# Mutating a minibinder against a polymer-forming cytoskeletal protein

The target is a polymer-forming cytoskeletal protein from a Gemmatimonadales bacterium, possibly just one domain of it. The site is an exposed strand edge and its neighboring loops, and the binder is a 64-residue miniprotein.

Target sequence: MKRMLATLGLALAAACDGGQEPTVNGNVLARERSRLFVSDTRVAGDISGVEARVIQVRGGSLEGSIQIADGSSAGELGAAVFGGTVLTQGNIQVIKMNTGGIRIADVRLRKGNIKVEENAVGSSLEVVRNQVAQNIQVNKNRGRAQKAVRNNRVFQIVQCKENTAPFTGGPNAAAEAEGQCF

Starting binder: MERTVYVVPFELDGRRYPAIVDDRGRLLSSDLDLMAALRASARRRGRRPRERVHRFLRARGLIA

Computed backbone of the complex, before any changes:
Amino acid sequence: MKRMLATLGLALAAACDGGQEPTVNGNVLARERSRLFVSDTRVAGDISGVEARVIQVRGGSLEGSIQIADGSSAGELGAAVFGGTVLTQGNIQVIKMNTGGIRIADVRLRKGNIKVEENAVGSSLEVVRNQVAQNIQVNKNRGRAQKAVRNNRVFQIVQCKENTAPFTGGPNAAAEAEGQCF
Amino acid sequence: MERTVYVVPFELDGRRYPAIVDDRGRLLSSDLDLMAALRASARRRGRRPRERVHRFLRARGLIA
Repeated sequence: MKRMLATLGLALAAACDGGQEPTVNGNVLARERSRLFVSDTRVAGDISGVEARVIQVRGGSLEGSIQIADGSSAGELGAAVFGGTVLTQGNIQVIKMNTGGIRIADVRLRKGNIKVEENAVGSSLEVVRNQVAQNIQVNKNRGRAQKAVRNNRVFQIVQCKENTAPFTGGPNAAAEAEGQCF
Repeated sequence: MERTVYVVPFELDGRRYPAIVDDRGRLLSSDLDLMAALRASARRRGRRPRERVHRFLRARGLIA
């Protein structure tokens, strides 16, 4: 599947009145082995999926968390949050994916954490240019993919431990930096 | 059965709604406000709601 949603989202952002995004008044759940693309939408709850193949969130905002776990999507960007997405209350968790890529980029978490742990990644893992009120934890990620945790602004701790090489852990602005992000 | 679902803004008659659609262009949303708006639009304009959703999605490259 081509990245048509990302292209469409850019056109929507440029062509929209600059006003209110529509709201899903609840949770968005991705089913097993499905692909879910959410763009420029306000979600009052969580976006989640266990064993979903792909979950990508571009822009918009959430009052809940993004929880992605246990998916299998070799060669694909299996988990992505990017394009200015704001989480007003919740966290981003990407755990135990076996996927081509994970990207968390240009996102703002006003009260929560980013956790990217125990994933096997074939092409890339990026946690970059995010603003995070609490912690970023990127631990136990495997695979030969380039992994980068850099250019984040983190109010508390950026922790990167037990990630296989290659890994780039900085620069980051944080109160404390631990492990491979020191 | 692998399924692709999009959640994207949909504009109808000057208002924006969250549209939940699959890659075949089927509207999966149970949003009663959107369904009511689609029916009201169909009555005023003589167009079927499904056709308008399909046009919107096709214009954005989400379906063939």

All structures and binding outcomes here are computational estimates, and none has been measured.

The binder's first strand pairs with the target's: binder Arg3, Val5 and Val7 make backbone hydrogen bonds along target Arg35, Phe37 and Ser39. Binder Glu2 forms salt bridges with target Arg35 and Arg53, while binder Pro9, Arg16 and Pro18 meet the target loop around Pro22. Each design mutates the current lead, initially this starting binder.

## 1. D33A and R52L

With D33A and R52L installed, the binder is predicted to bind better. Both positions are in helices and have no lasting target contact before or after. Elsewhere, binder Arg16 gains backbone hydrogen bonding with target Cys16, and binder Tyr17 settles against target Ala15. Alanine and leucine both favor helices, so the benefit may be indirect. This design becomes the current lead.

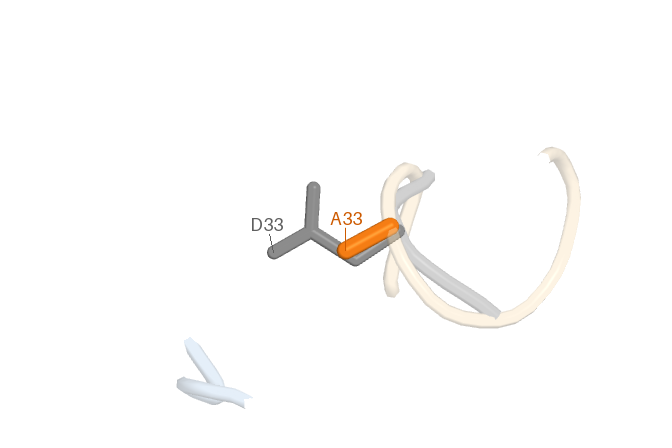
D33A, with the old binder overlaid on the new pose and no target residue near enough to draw; close-ups show old side chains in gray, new ones in orange and target residues in blue. Only one of the repeated predictions is pictured each time, with dashes for its possible hydrogen bonds; the description keeps to bonds found in a majority of the models.

## 2. T4E and P18L

The T4E/P18L variant is expected to lose affinity. Binder Glu4 lies against target Arg35 and Phe37 just as threonine did. Leu18 keeps target Pro22 and Val24 but trades Ala13 and Thr23 for Thr41. The pose shifts, and binder Arg3 and Arg16 lose their backbone bonds to target Arg35 and Cys16. A new salt bridge from binder Arg60 to target Asp40 apparently cannot compensate. The lead stands.

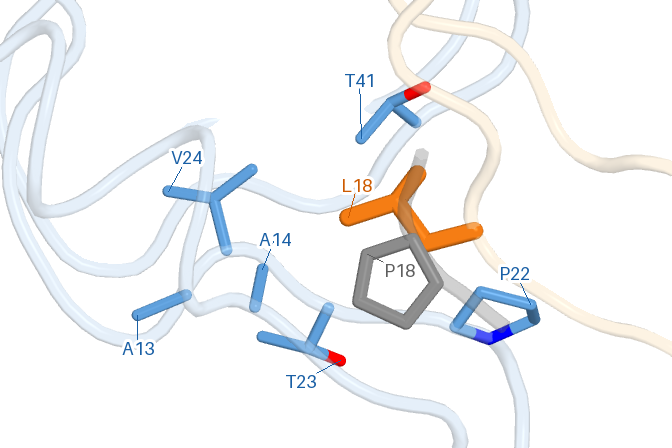
P18L with target Ala13, Pro22, Thr23, Val24 and Thr41.

## 3. V7Y and P18M

The predicted affinity conferred by V7Y and P18M trails the current lead's by a wide margin. No reliable pose emerges, so the new contacts are unknown. In the lead, binder Val7 sits against target Val38 and Thr41, and Pro18 against the Pro22 loop. A bulky ring and a long, flexible chain may fit poorly where compact residues were. Neither is kept.

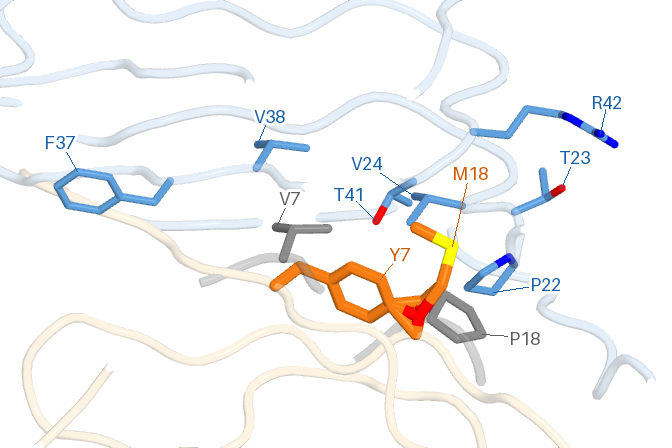
V7Y and P18M overlaid on the earlier pose, with target Pro22, Thr23, Val24, Val38 and Thr41.

## 4. V7E and R16A

With V7E and R16A, modelled binding deteriorates sharply, and the binder cannot be placed with confidence. Glutamate would put a charge beside the nonpolar target Val38, where burial is likely costly. Alanine also removes the binder Arg16 side chain, which hydrogen-bonded to the backbone of target Gln20. Either could matter, and both are dropped.

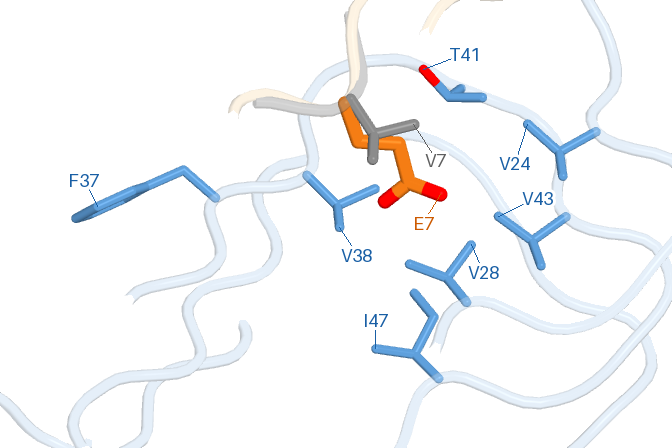
V7E overlaid on the earlier pose, with target Val24, Val28, Val38 and Thr41.

## 5. Y6F and R60K

Judged against the current lead, the Y6F/R60K variant's predicted hold is firmer. Binder Phe6 rests against target Phe37 as tyrosine did, so the aromatic contact needs no hydroxyl. Position 60, on the binder's second helix, stays off the target with either residue. The contacts don't explain the gain or assign it to one mutation. Both carry forward.

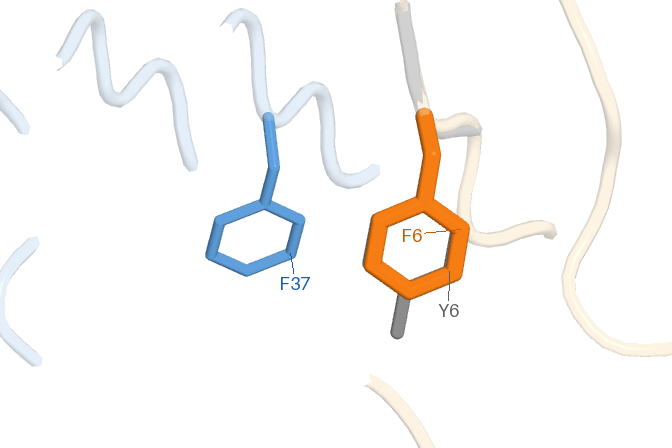
Y6F beside target Phe37.

## 6. V5E and V7W

With V5E and V7W in place, the model gives a far inferior binder with no trustworthy pose. Both binder valines hydrogen-bond through their backbones to the target strand, while their side chains touch target Leu36 and Val38, respectively. Replacing these strand-favoring residues with a charge and a large indole plausibly disrupts the pairing. The lead is unchanged.

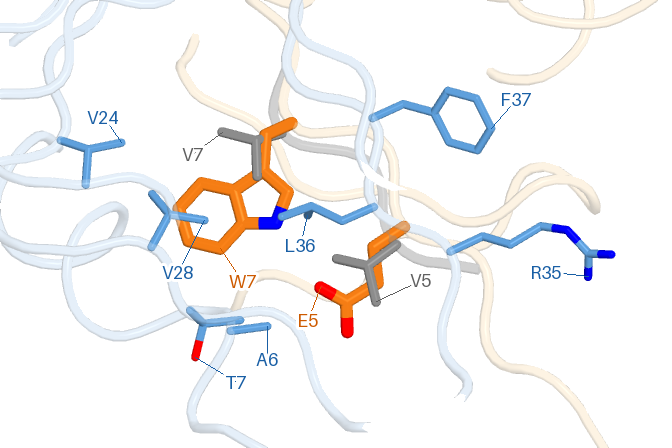
V5E and V7W with target Val24, Val28, Arg35, Leu36 and Phe37.

## 7. E2Q and V7A

The E2Q/V7A variant is predicted to lose affinity. Binder Glu2 lies against target Arg33 in this lead, whereas neutral Gln2 only grazes Arg33, Arg35 and Arg53. Ala7 keeps the strand pairing and the target Val38 contact, but meets Thr41 through a backbone hydrogen bond instead of packing. Weaker charge attraction or reduced nonpolar burial could be responsible. Neither mutation stays.

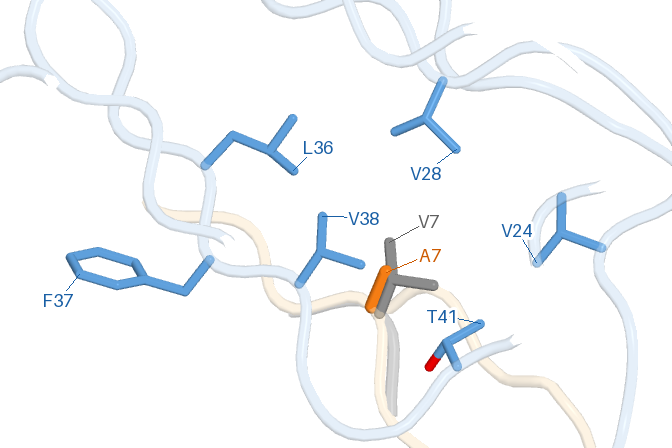
V7A with target Val24, Phe37, Val38 and Thr41.

## 8. V7L and R15K

The computed affinity with V7L and R15K trails the current lead's. Binder Leu7 retains valine's contacts and also reaches target Val24 and Val28, while Lys15, like arginine, only brushes target Ala15 and Cys16. Extra contact is therefore no guarantee of improvement. Leucine's lower strand preference might contribute, but the contacts don't explain the loss. The lead stays.

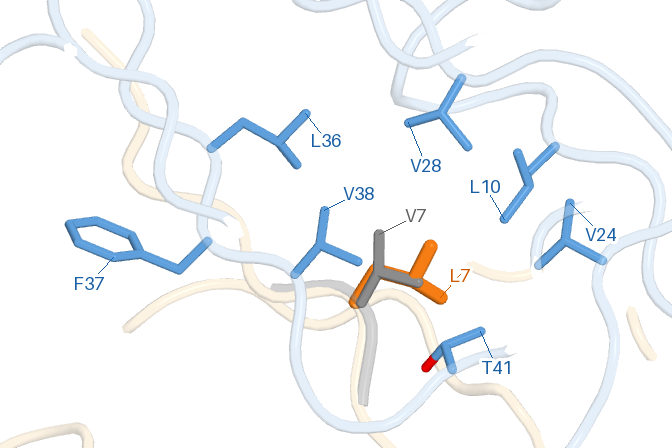
V7L with target Val24, Val28, Val38 and Thr41.

## 9. R3T and P18E

Predicted binding falls steeply with R3T and P18E, leaving no dependable pose. Threonine removes the positive charge of binder Arg3 near target Arg31, which should be harmless electrostatically. Glutamate, however, puts a charge where binder Pro18 touched the largely nonpolar target Ala13, Ala14, Pro22 and Thr23. That makes P18E the likelier suspect, though it is not isolated. Both are discarded.

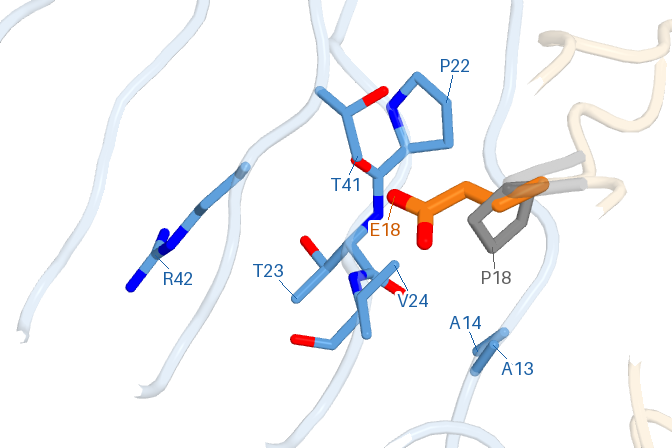
P18E overlaid on the earlier pose, with target Ala13, Ala14, Pro22 and Thr23.

## 10. E2Q and R16S

Against the current lead, the E2Q/R16S variant's modelled grip is looser. Binder Gln2 has no persistent contact where glutamate touched target Arg33. Binder Ser16 loses arginine's backbone bonding with target Cys16 and only skims Pro22. Both positions give up contact, so either may account for the decline. The lead is retained.

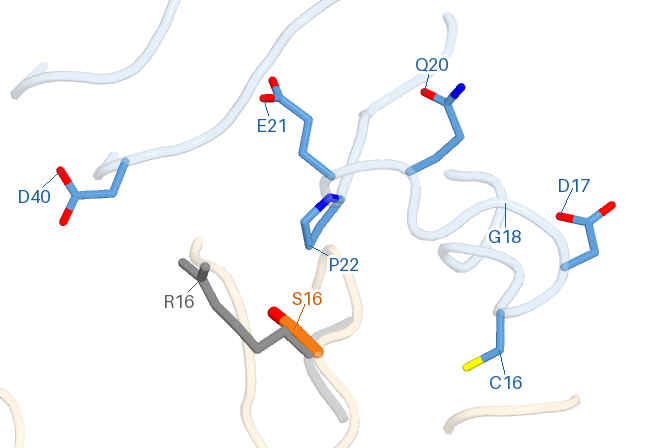
R16S with target Cys16, Gln20, Pro22 and Asp40.

## 11. E2S and P18R

With E2S and P18R installed, the binder is expected to be much weaker, and its placement is unresolved. Serine removes the binder's negative charge beside target Arg33. Arginine brings a long, charged chain to the patch that binder Pro18 covered. Together with design 9, this suggests that the patch dislikes either charge. Neither mutation is adopted.

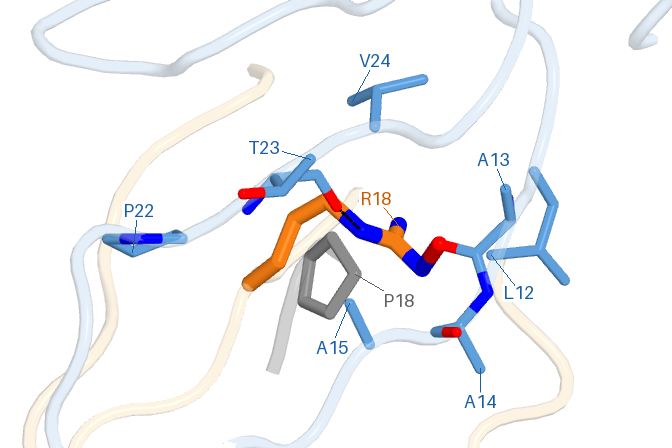
P18R with target Ala13, Ala14, Pro22, Thr23 and Val24.

## 12. R3Q and V8R

The R3Q/V8R variant is predicted to gain affinity. Binder Gln3 preserves the backbone bonding to target Arg35 and removes the like-charge pairing with Arg31. Binder Val8 hardly reached target Ser39 and Thr41, whereas Arg8 hydrogen-bonds to Ser39. The costs are a positive charge near target Arg58 and the loss of binder Val7's contact with Thr41. Relieved repulsion and the new bond may both help, and this becomes the current lead.

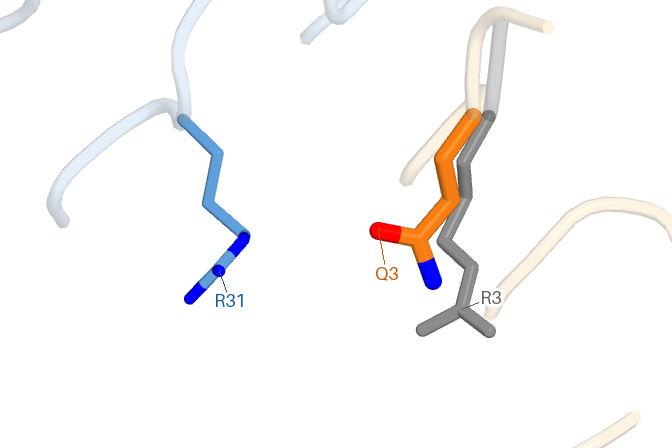
R3Q beside target Arg31.

## 13. V5I and K60Q

The affinity predicted for V5I with K60Q falls short of the current lead's. Binder Ile5 reproduces valine's backbone bonds to target Arg35 and Phe37 and its contact with Leu36. Position 60 remains out of contact. The visible loss is the hydrogen bond from binder Arg8 to target Ser39, which neither mutation obviously explains. The pair is rejected.

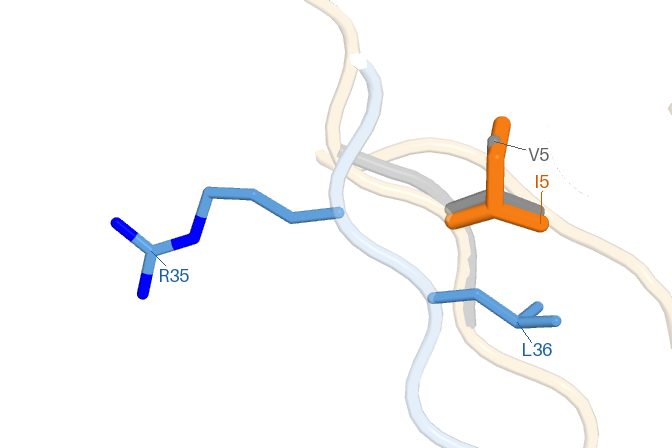
V5I with target Arg35 and Leu36.

## 14. V5I and M35A

With V5I and M35A, computed binding holds about steady. Binder Ile5 again matches valine's contacts, and binder position 35, in the first helix, engages the target as neither methionine nor alanine. Isoleucine, also beta-branched, thus seems tolerable. That hints at K60Q as the problem in design 13, though M35A could mask a cost here. The lead is unchanged.

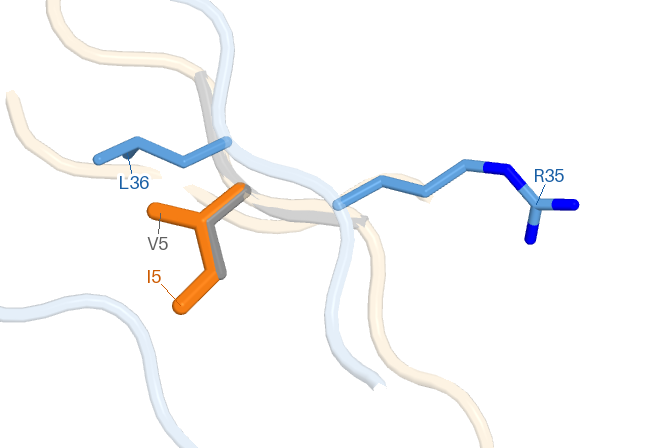
V5I beside target Arg35 and Leu36.

## 15. E2L and P18I

Judged against the current lead, the E2L/P18I variant's predicted hold is looser. In this lead, binder Glu2 forms salt bridges with target Arg35 and Arg53. Leu2 touches both, plus Arg33 and Ser34, but cannot pair with their charges. Binder Ile18 keeps target Pro22 and swaps Thr23 for Thr41. Binder Arg8 also loses its bond to target Ser39, and Pro9 its contact with Pro22. Nonpolar contact seems a poor substitute for what is lost, and both mutations are dropped.

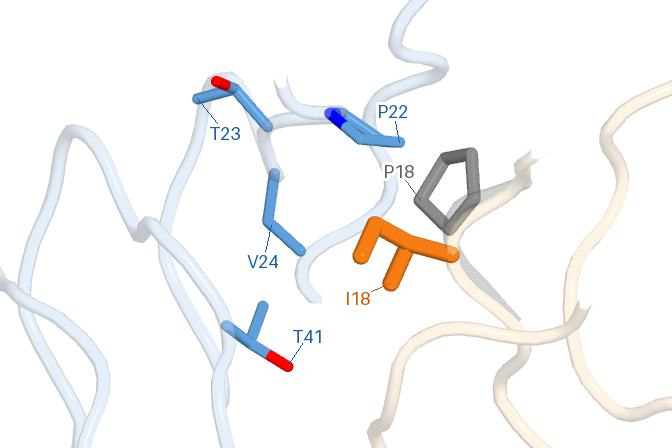
P18I, with the old binder overlaid on the new pose, beside target Pro22, Thr23, Val24 and Thr41.

## 16. V7Y and P18L

With V7Y and P18L, the binder is predicted to be far inferior. Binder Tyr7 keeps the strand pairing and extends beyond target Val38 to Ala11, Val24, Val28 and Leu36. Leu18 keeps target Pro22 but loses Thr23. The pose shifts, suggesting that the larger residues fit only by displacing the binder. Neither is kept.

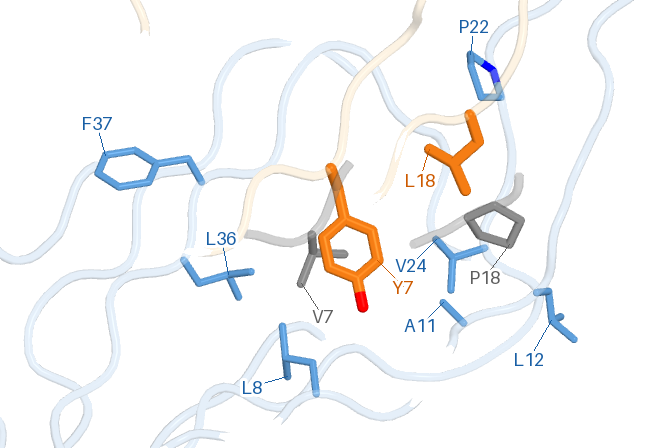
V7Y and P18L with target Ala11, Pro22, Val24 and Leu36.

## 17. P9V and Y17F

The P9V/Y17F variant is expected to lose affinity. Binder Val9 keeps proline's contact with target Pro22 but loses Asp40, while Phe17, like tyrosine, only grazes Pro22. The pose moves, perhaps because proline's ring helped fix the end of the first strand. The lead stands.

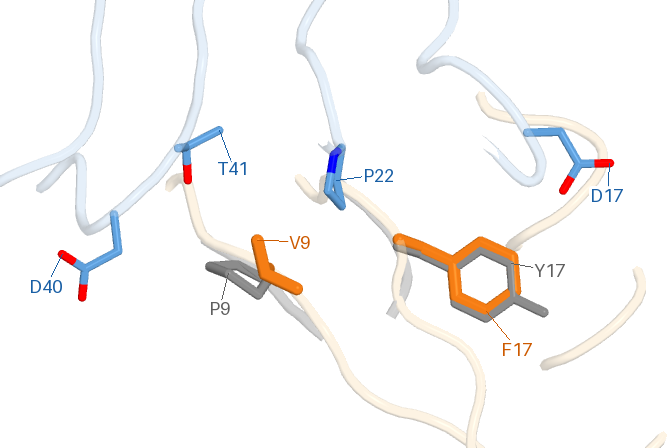
P9V and Y17F, with the old binder overlaid on the new pose, near target Pro22, Asp40 and Thr41.

## The resulting binder

Design 12 is the best overall, carrying R3Q, Y6F, V8R, D33A, R52L and R60K. It has a confidently modelled interface and is predicted to bind far better than the starting binder.

Final sequence: MEQTVFVRPFELDGRRYPAIVDDRGRLLSSDLALMAALRASARRRGRRPRELVHRFLRAKGLIA

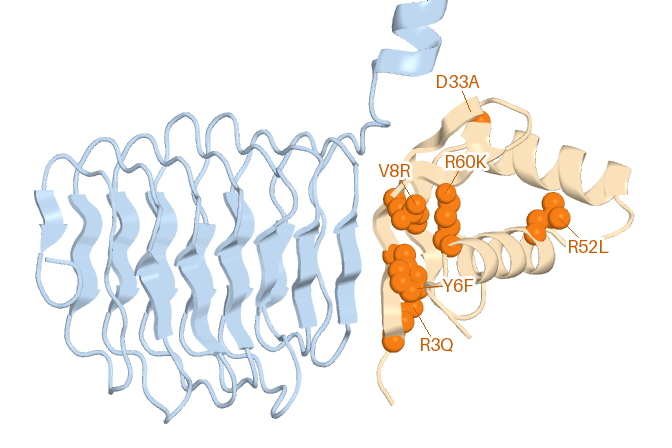
The final complex, with the target in pale blue, the binder in pale orange and side chains that differ from the start as orange spheres.

## What this target wants

The predictions favor a binder strand paired with target Arg35 through Ser39, using the backbones of positions 3, 5 and 7. Position 5 suits valine or isoleucine against target Leu36, position 6 an aromatic ring against Phe37, and position 7 valine against Val38. Near the target's arginines, they favor glutamate at binder position 2 and neutral glutamine at 3, with Arg8 farther along bonding to target Ser39. Binder Pro9, Arg16 and Pro18 are best kept against the target's Pro22 loop.

The predictions disfavor aromatic bulk or negative charge at position 7, either charge at 18, and removing the acid at 2. Every design replacing binder Val7 or Pro18 fares worse, even when it adds contacts. All mutations come in pairs, so these preferences for individual residues remain inferences.